# Minibinder design against a Bacteroidota antibiotic biosynthesis monooxygenase

Target sequence: MKTISQLLLLIGLFFTSTSIAQTNKKNMNTAKNYTVEIIRYTIPQEQRSNFEKAYSDAGKFLQASPYCLGYEIIHGEEEPEHYIVTIHWTSMDDHLSKFRKSSEFGGFFNLVRQFFTNIEEMKHYNLTSVSWSKEK

Starting binder: DLEDELFDILDYNYDDEEEAKKKLRNLLKRAKRELKKHGDEDAEEAINLIKKAFKIFFGEDEDEEQ

Structure prediction before any mutation:
């Protein structure tokens, strides 16, 4: 007197253990892909206000992207001609393969491409586990 | 225009890096012909942008005419 319903319940119990193990393995690998893009610029004095405005306006497209985690534009104190733009990406592949093909890239790049010749260096860096921040 | 083509090429799949380089080299050859033929200021700027792109994105000089 065995029913089909009793057989299906037994089979369903065997699948749950496998899913838990797979989830744990995935979580251990995701942190390795986080990327910080560093762009060093040399900007002539007469262009600095325009540069900062262009990046302020372009930031809206970075904010709209699911692949951008944050950005900062910092200005040199010892070297006032220099800027560093930092852009935090979910991964290098997400930046170069997905963001670059998005409409958000089109909007972003249209605003900042005028400064492309001012780039001194553009590199990606993996975020390591070595970090610390003081609370407010 | 040459600048728009440059930026379209730079939107490459990461697995297709050699194809992007090939397209950039061909674009560079076209820009050099336009400069030689017309003395076009836009072609000169495009040449400079393409050279910059090779250095920034690939770590290479653009001197390979292949």
């Amino acid at each position: 007197m065995k029913t089909i319903s009793q057989l299906l319940l037994l089979i369903g119990l065997f699948f749950t253990s496998t899913s838990i193990a797979q989830t744990n393995k995935k979580n251990m690998n995701t942190a390795k892909n986080y990327t910080v893009e560093i762009i060093r610029y040399t900007i002539p004095q007469e262009q600095r206000s325009n540069f900062e405005k262009a990046y302020s306006d372009a930031g809206k497209f970075l904010q709209a992207s699911p692949y951008c985690l944050g950005y900062e534009i910092i200005h040199g104190e010892e070297e006032p001609e220099h800027y560093i733009v930092t852009i935090h990406w979910t991964s290098m592949d997400d930046h170069l393969s997905k963001f670059r093909k998005s409409s958000e890239f089109g909007g972003f790049f249209n605003l900042v491409r005028q400064f492309f010749t001012n780039i001194e260096e553009m590199k990606h860096y993996n975020l390591t586990s070595v970090s610390w921040s003081k609370e407010k | 225009d040459l600048e728009d083509e440059l930026f379209d090429i730079l939107d490459y799949n990461y697995d297709d890096e050699e194809e992007a380089k090939k397209k950039l080299r061909n674009l560079l050859k076209r820009a050099k012909r336009e400069l030689k033929k017309h003395g076009d200021e836009d072609a000169e700027e495009a040449i400079n942008l393409i050279k910059k792109a090779f250095k920034i994105f690939f770590g290479e000089d653009e001197d390979e005419e292949q």

All structures here were computed, and each swap's effect was inferred from the modelled interface rather than measured.

1. The first mutant carried the binder swaps Phe7→Met and Asp11→Trp. Predicted verdict: an equivalent binder. Neither it nor the starting design could be placed reliably on the target, so these first-helix swaps had no contacts to compare. The starting design remained the incumbent.

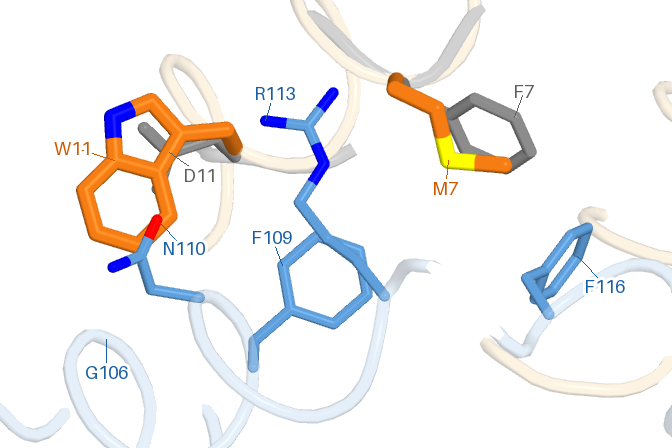
Phe7→Met and Asp11→Trp near target Gly106, Phe109, Asn110, Arg113 and Phe116, with the old binder laid onto the new pose (old side chains gray, new orange, target blue). These views use one predicted model apiece and draw its polar contacts as dashes; the text follows the consensus of the predictions, so the two can differ.

2. For Asp11→Gln with Gly59→His, the computed call was binding sharply up. The binder now took a defined position, with Gln11 against target Asn110 and His59, in a loop, grazing target Leu96. Replacing a charged carboxylate with a longer, neutral amide may have made position 11 easier to bury, though neither swap was tested alone. This mutant became the incumbent.

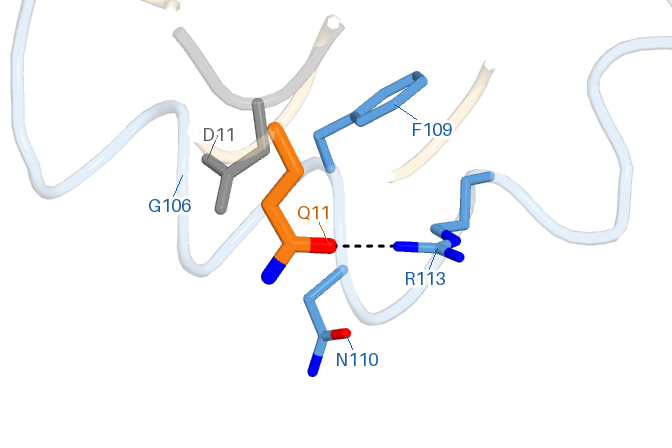
Asp11→Gln near target Gly106, Phe109, Asn110 and Arg113, with the old binder laid onto the new pose.

3. The model suggested that Leu49→Tyr with Ile56→Ala, both in the third helix, loosened binding. Leu49 had touched target Phe116 and Thr117, while Tyr49 kept only Thr117. Ile56 had rested against target Phe116 and Met122, whereas Ala56 just brushed Arg100 and Met122. Binder Lys52 also lost its hydrogen bond to the Phe116 backbone. Reduced nonpolar cover of Phe116 was a plausible cause, and both swaps were dropped.

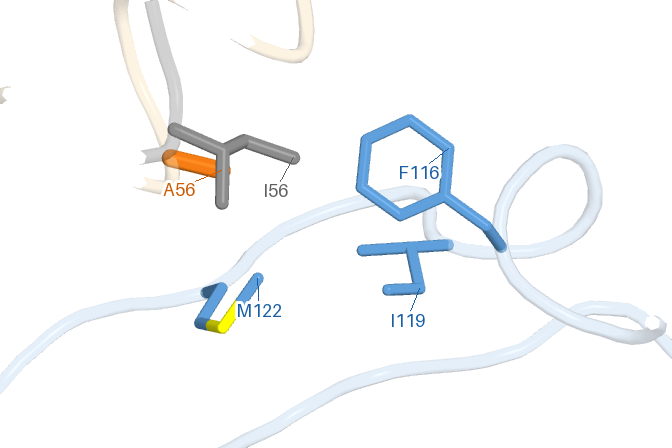
Ile56→Ala beside target Phe116, Ile119 and Met122.

4. Phe7→Leu with Gln11→Ser was predicted to be binding-neutral. Phe7 had contacted target Phe109, Arg113 and Phe116, and Leu7 retained only Phe116. Ser11 gave up the contact with target Asn110 for a hydrogen bond to Arg113. Elsewhere, binder Leu10, Asn13 and His59 gained contacts, but binder Tyr14 came away from target Lys101, Ser102 and Ser103. Gains and losses apparently balanced, and the incumbent stayed.

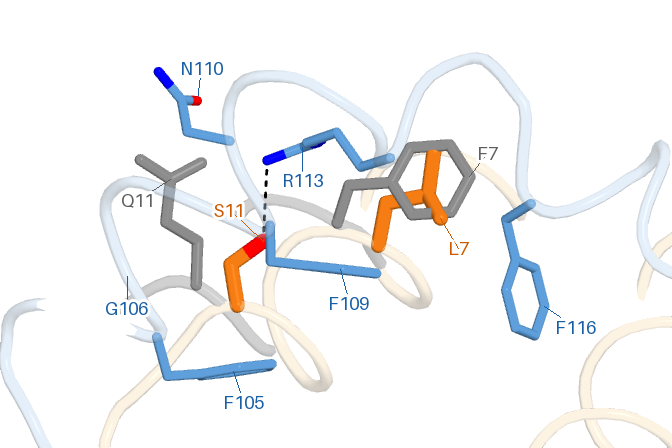
Gln11→Ser and Phe7→Leu with target Phe105, Gly106, Phe109, Asn110, Arg113 and Phe116.

5. Next came Phe7→Leu alone. Predicted verdict: an improved binder. Leu7 lay against target Arg113 and Phe116 without reaching Phe109, and binder Leu49 and Lys52 lost their contacts with target Phe116 and Ile119, respectively. The contacts did not explain the gain, although leucine may have fitted more comfortably than a rigid ring. The result implied that Ser11 had cancelled this benefit in mutant 4. Leu7 joined the incumbent.

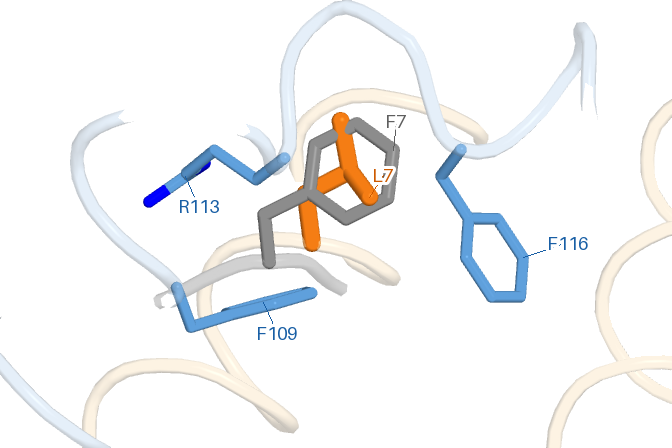
Phe7→Leu beside target Phe109, Arg113 and Phe116.

6. The call for Asp4→Glu was that predicted binding stayed flat. Asp4, in the first helix, had only skimmed target Arg113, and the longer glutamate formed a salt bridge with it. Binder His59 also gained contact with target Met92. Salt bridges exposed to water often contribute little, which may have applied here. Asp4 was retained.

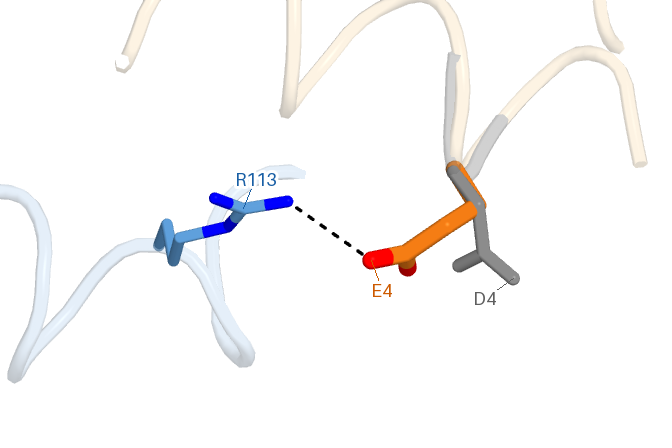
Asp4→Glu beside target Arg113.

7. In the model, Leu7→Val, Gln11→Ile and Phe57→Tyr together loosened binding severely. No dependable placement remained. In the incumbent, Leu7 had contacted target Arg113 and Phe116, and Gln11 had hydrogen-bonded to the backbone at target Gly106 and Asn110. Phe57, in the third helix, had nestled among target Arg100, Phe105, Phe109 and Phe116. Valine has less reach, isoleucine's side chain cannot hydrogen-bond, and tyrosine brings a hydroxyl to a largely nonpolar site. Any of these could have mattered, and none was kept.

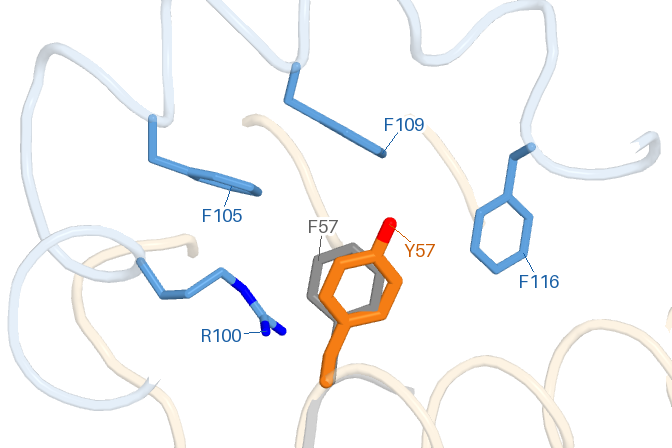
Phe57→Tyr among target Arg100, Phe105, Phe109 and Phe116, with the mutant laid onto the earlier design's pose.

8. Asp4→Tyr with Gln11→Tyr was a large predicted loss for binding. Tyr4, like Asp4, made only glancing contact with target Arg113. Tyr11 spread across target Gly106, Phe109, Asn110 and Arg113 but made none of glutamine's hydrogen bonds. Binder Lys52 lost its bond to the target Phe116 backbone, while binder Asp15 picked up target Lys101. The broader contact seemed a poor substitute for the polar bonds, and the mutant was discarded.

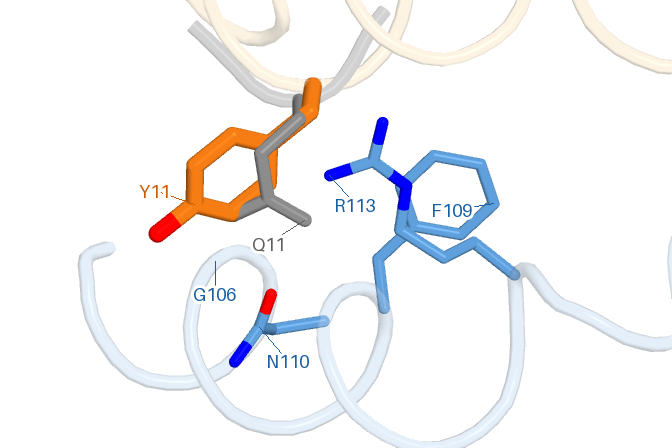
Gln11→Tyr with target Gly106, Phe109, Asn110 and Arg113.

9. Another mutant paired Gln11→Tyr with Phe57→Thr. Predicted verdict: a heavily impaired binder. The hydrogen bonds from Gln11 and from Lys52 to the target Phe116 backbone vanished again. The small Thr57 lost target Phe105 and Phe109, along with its backbone hydrogen bond to Arg100, and scarcely reached Arg100 and Phe116. New contacts from binder Leu10, Asp15 and Leu49 did not compensate. The repeated loss cast suspicion on Tyr11, though it was never tested alone. The incumbent stood.

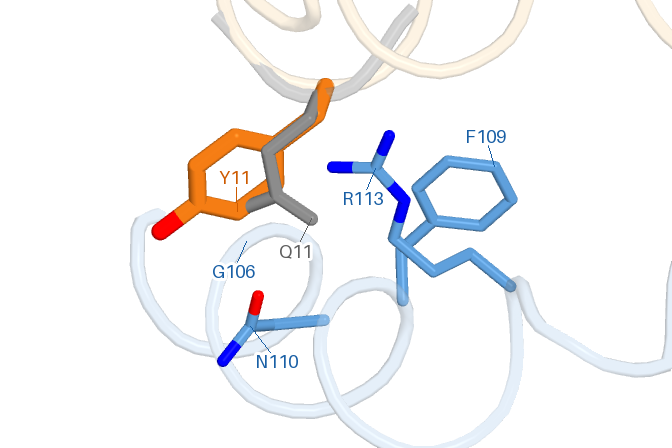
Gln11→Tyr, from the mutant also carrying Phe57→Thr, with target Gly106, Phe109, Asn110 and Arg113.

10. For Leu7→Asp with Phe57→Glu, the computed call was binding far down. The binder no longer settled into a credible position. Both original side chains had touched target Phe116, and each also had an arginine nearby (target Arg113 and Arg100, respectively). The cost of burying carboxylates against an aromatic surface probably outweighed any attraction to those arginines. Both swaps were dropped.

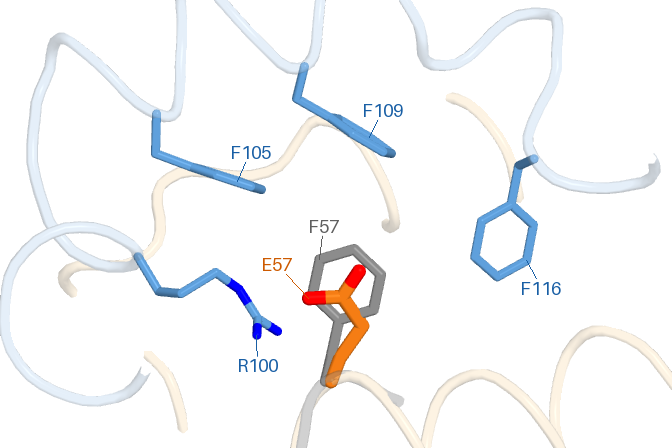
Phe57→Glu among target Arg100, Phe105, Phe109 and Phe116, with the mutant laid onto the earlier design's pose.

11. The modelled complex indicated that Leu6→Met with Leu49→Gln tightened binding. Leu6, in the first helix, had been at the fringe of target Phe116, and the longer, flexible Met6 settled against it. Gln49 kept leucine's contact with target Thr117, a polar residue that could reasonably suit an amide neighbour. Better cover of Phe116 was a possible explanation, but the swaps were not separated. Both entered the incumbent.

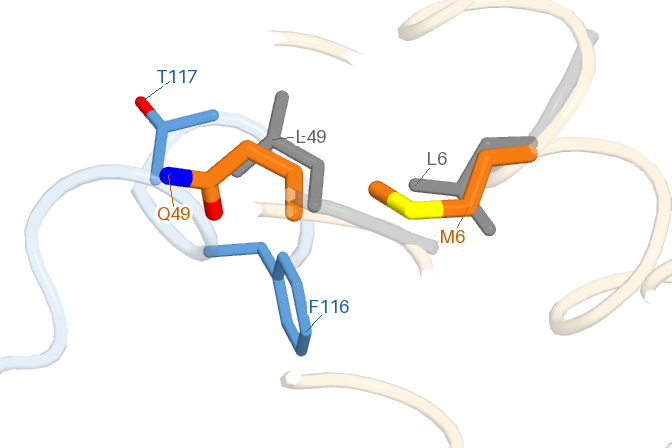
Leu49→Gln and Leu6→Met beside target Phe116 and Thr117.

12. Phe57→Leu came out binding-neutral in the prediction. Leu57 kept the contacts with target Arg100 and Phe116, lost Phe105 and Phe109, and formed a backbone hydrogen bond to Arg100. The ring thus appeared dispensable when another sizeable nonpolar side chain replaced it. The incumbent kept Phe57.

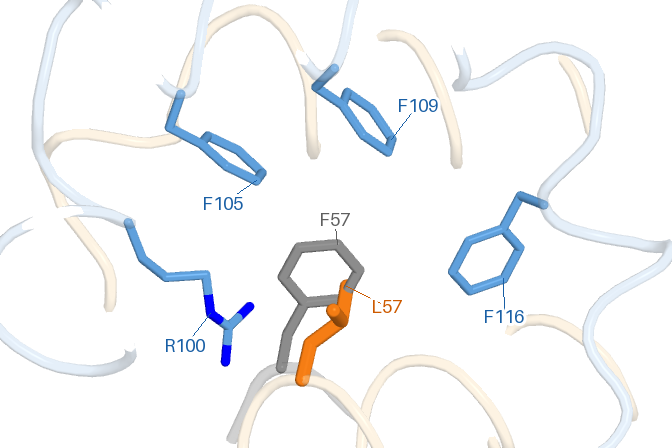
Phe57→Leu among target Arg100, Phe105, Phe109 and Phe116.

13. The next entry was Ala53→Gly. Predicted verdict: an impaired binder. The methyl group of Ala53 had pressed against target Phe116, which glycine hardly touched. Removing it probably left a gap, and glycine may also have destabilised the third helix. Ala53 stayed.

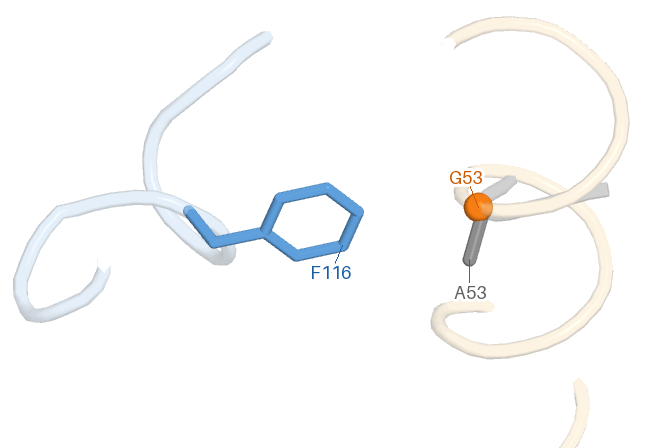
Ala53→Gly beside target Phe116.

14. With Asp4→Glu and Ile56→Phe, the call was flat predicted binding. Glu4 again turned a faint contact with target Arg113 into a salt bridge. Phe56 preserved isoleucine's contacts with target Phe116, Ile119 and Met122 and added Glu121. The site seemed to have room for a larger nonpolar residue without rewarding it, and neither swap was adopted.

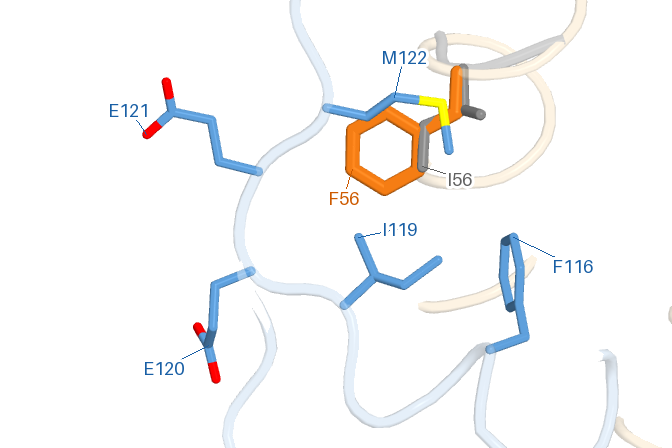
Ile56→Phe with target Phe116, Ile119, Glu120, Glu121 and Met122.

15. The model suggested that Glu45→Phe left binding essentially unchanged. Glu45, in the third helix, had made no consistent contact with the target, whereas Phe45 leaned on target Thr117. That small added contact was apparently insufficient by itself, and the incumbent kept Glu45.

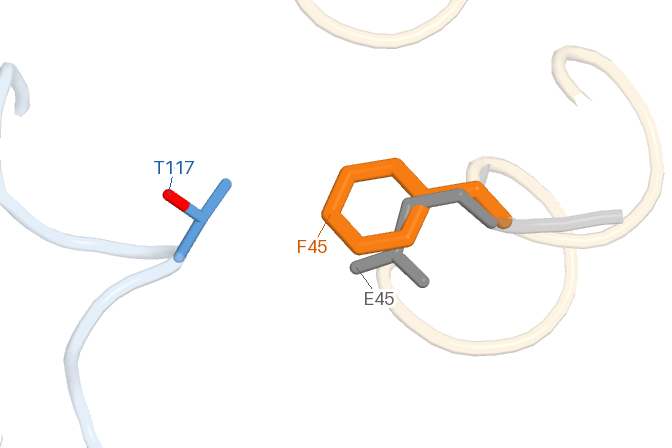
Glu45→Phe beside target Thr117.

16. Glu3→Leu, Glu45→Phe and Phe57→Leu together were a predicted gain for binding. Glu3, in the first helix, had only grazed target Thr117, and now both Leu3 and Phe45 sat against it. Leu57 traded the aromatic contacts of Phe57 for a backbone hydrogen bond to target Arg100, which it still touched. Since Phe45 and Leu57 had each been neutral alone, the gain probably involved Leu3, either directly or by enclosing the Thr117 methyl group jointly with Phe45. All three swaps were kept.

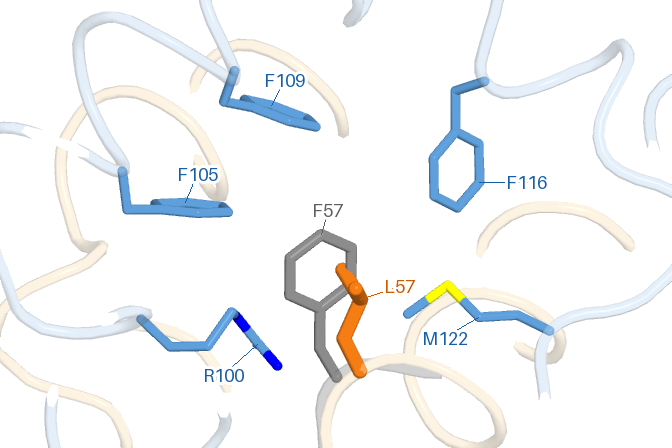
Phe57→Leu with target Arg100, Phe105, Phe109, Phe116 and Met122.

Mutant 16 was the best design overall, with a confidently modelled interface and far better predicted binding than the start. It carried Glu3→Leu, Leu6→Met, Phe7→Leu, Asp11→Gln, Glu45→Phe, Leu49→Gln, Phe57→Leu and Gly59→His.

Final binder: DLLDEMLDILQYNYDDEEEAKKKLRNLLKRAKRELKKHGDEDAEFAINQIKKAFKILFHEDEDEEQ

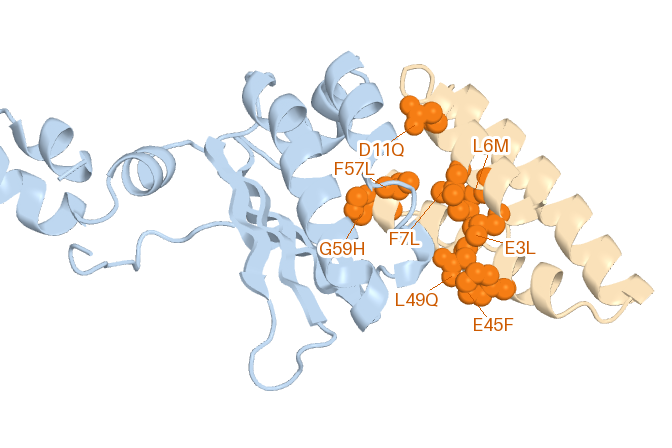
The whole final complex, with the target pale blue, the binder pale orange and side chains that differ from the start shown as orange spheres.

The predictions favored close nonpolar cover of target Phe116 from the binder's first and third helices: Met6, Leu7, Ala53 and a large hydrophobic residue at 56 (Ile or Phe). Position 57, beside target Arg100, accepted Phe or Leu. Around target Thr117, the preferred set was Leu3, Phe45 and Gln49.

Among polar contacts, the predictions favored Gln11, bonded to the backbone at target Gly106 and Asn110. The final interface also held binder Lys52 bonded to the backbone of target Phe116, Thr117 and Ile119, Asp8 paired with Arg113, Leu10 on Phe109, Tyr14 along the stretch from Lys101 to Gly106, and His59 against Met92 and Leu96. Of these five, only position 59 was varied, and never alone.

The clearest swap to avoid was glycine at 53. On the evidence of combined swaps only, the predictions also disfavored acidic residues at 7 and 57, Val at 7, Tyr or Thr at 57, Tyr49 with Ala56, and Ile, Tyr or Ser in place of Gln11. Extra contact alone, such as a salt bridge from position 4, did not reliably improve predicted binding.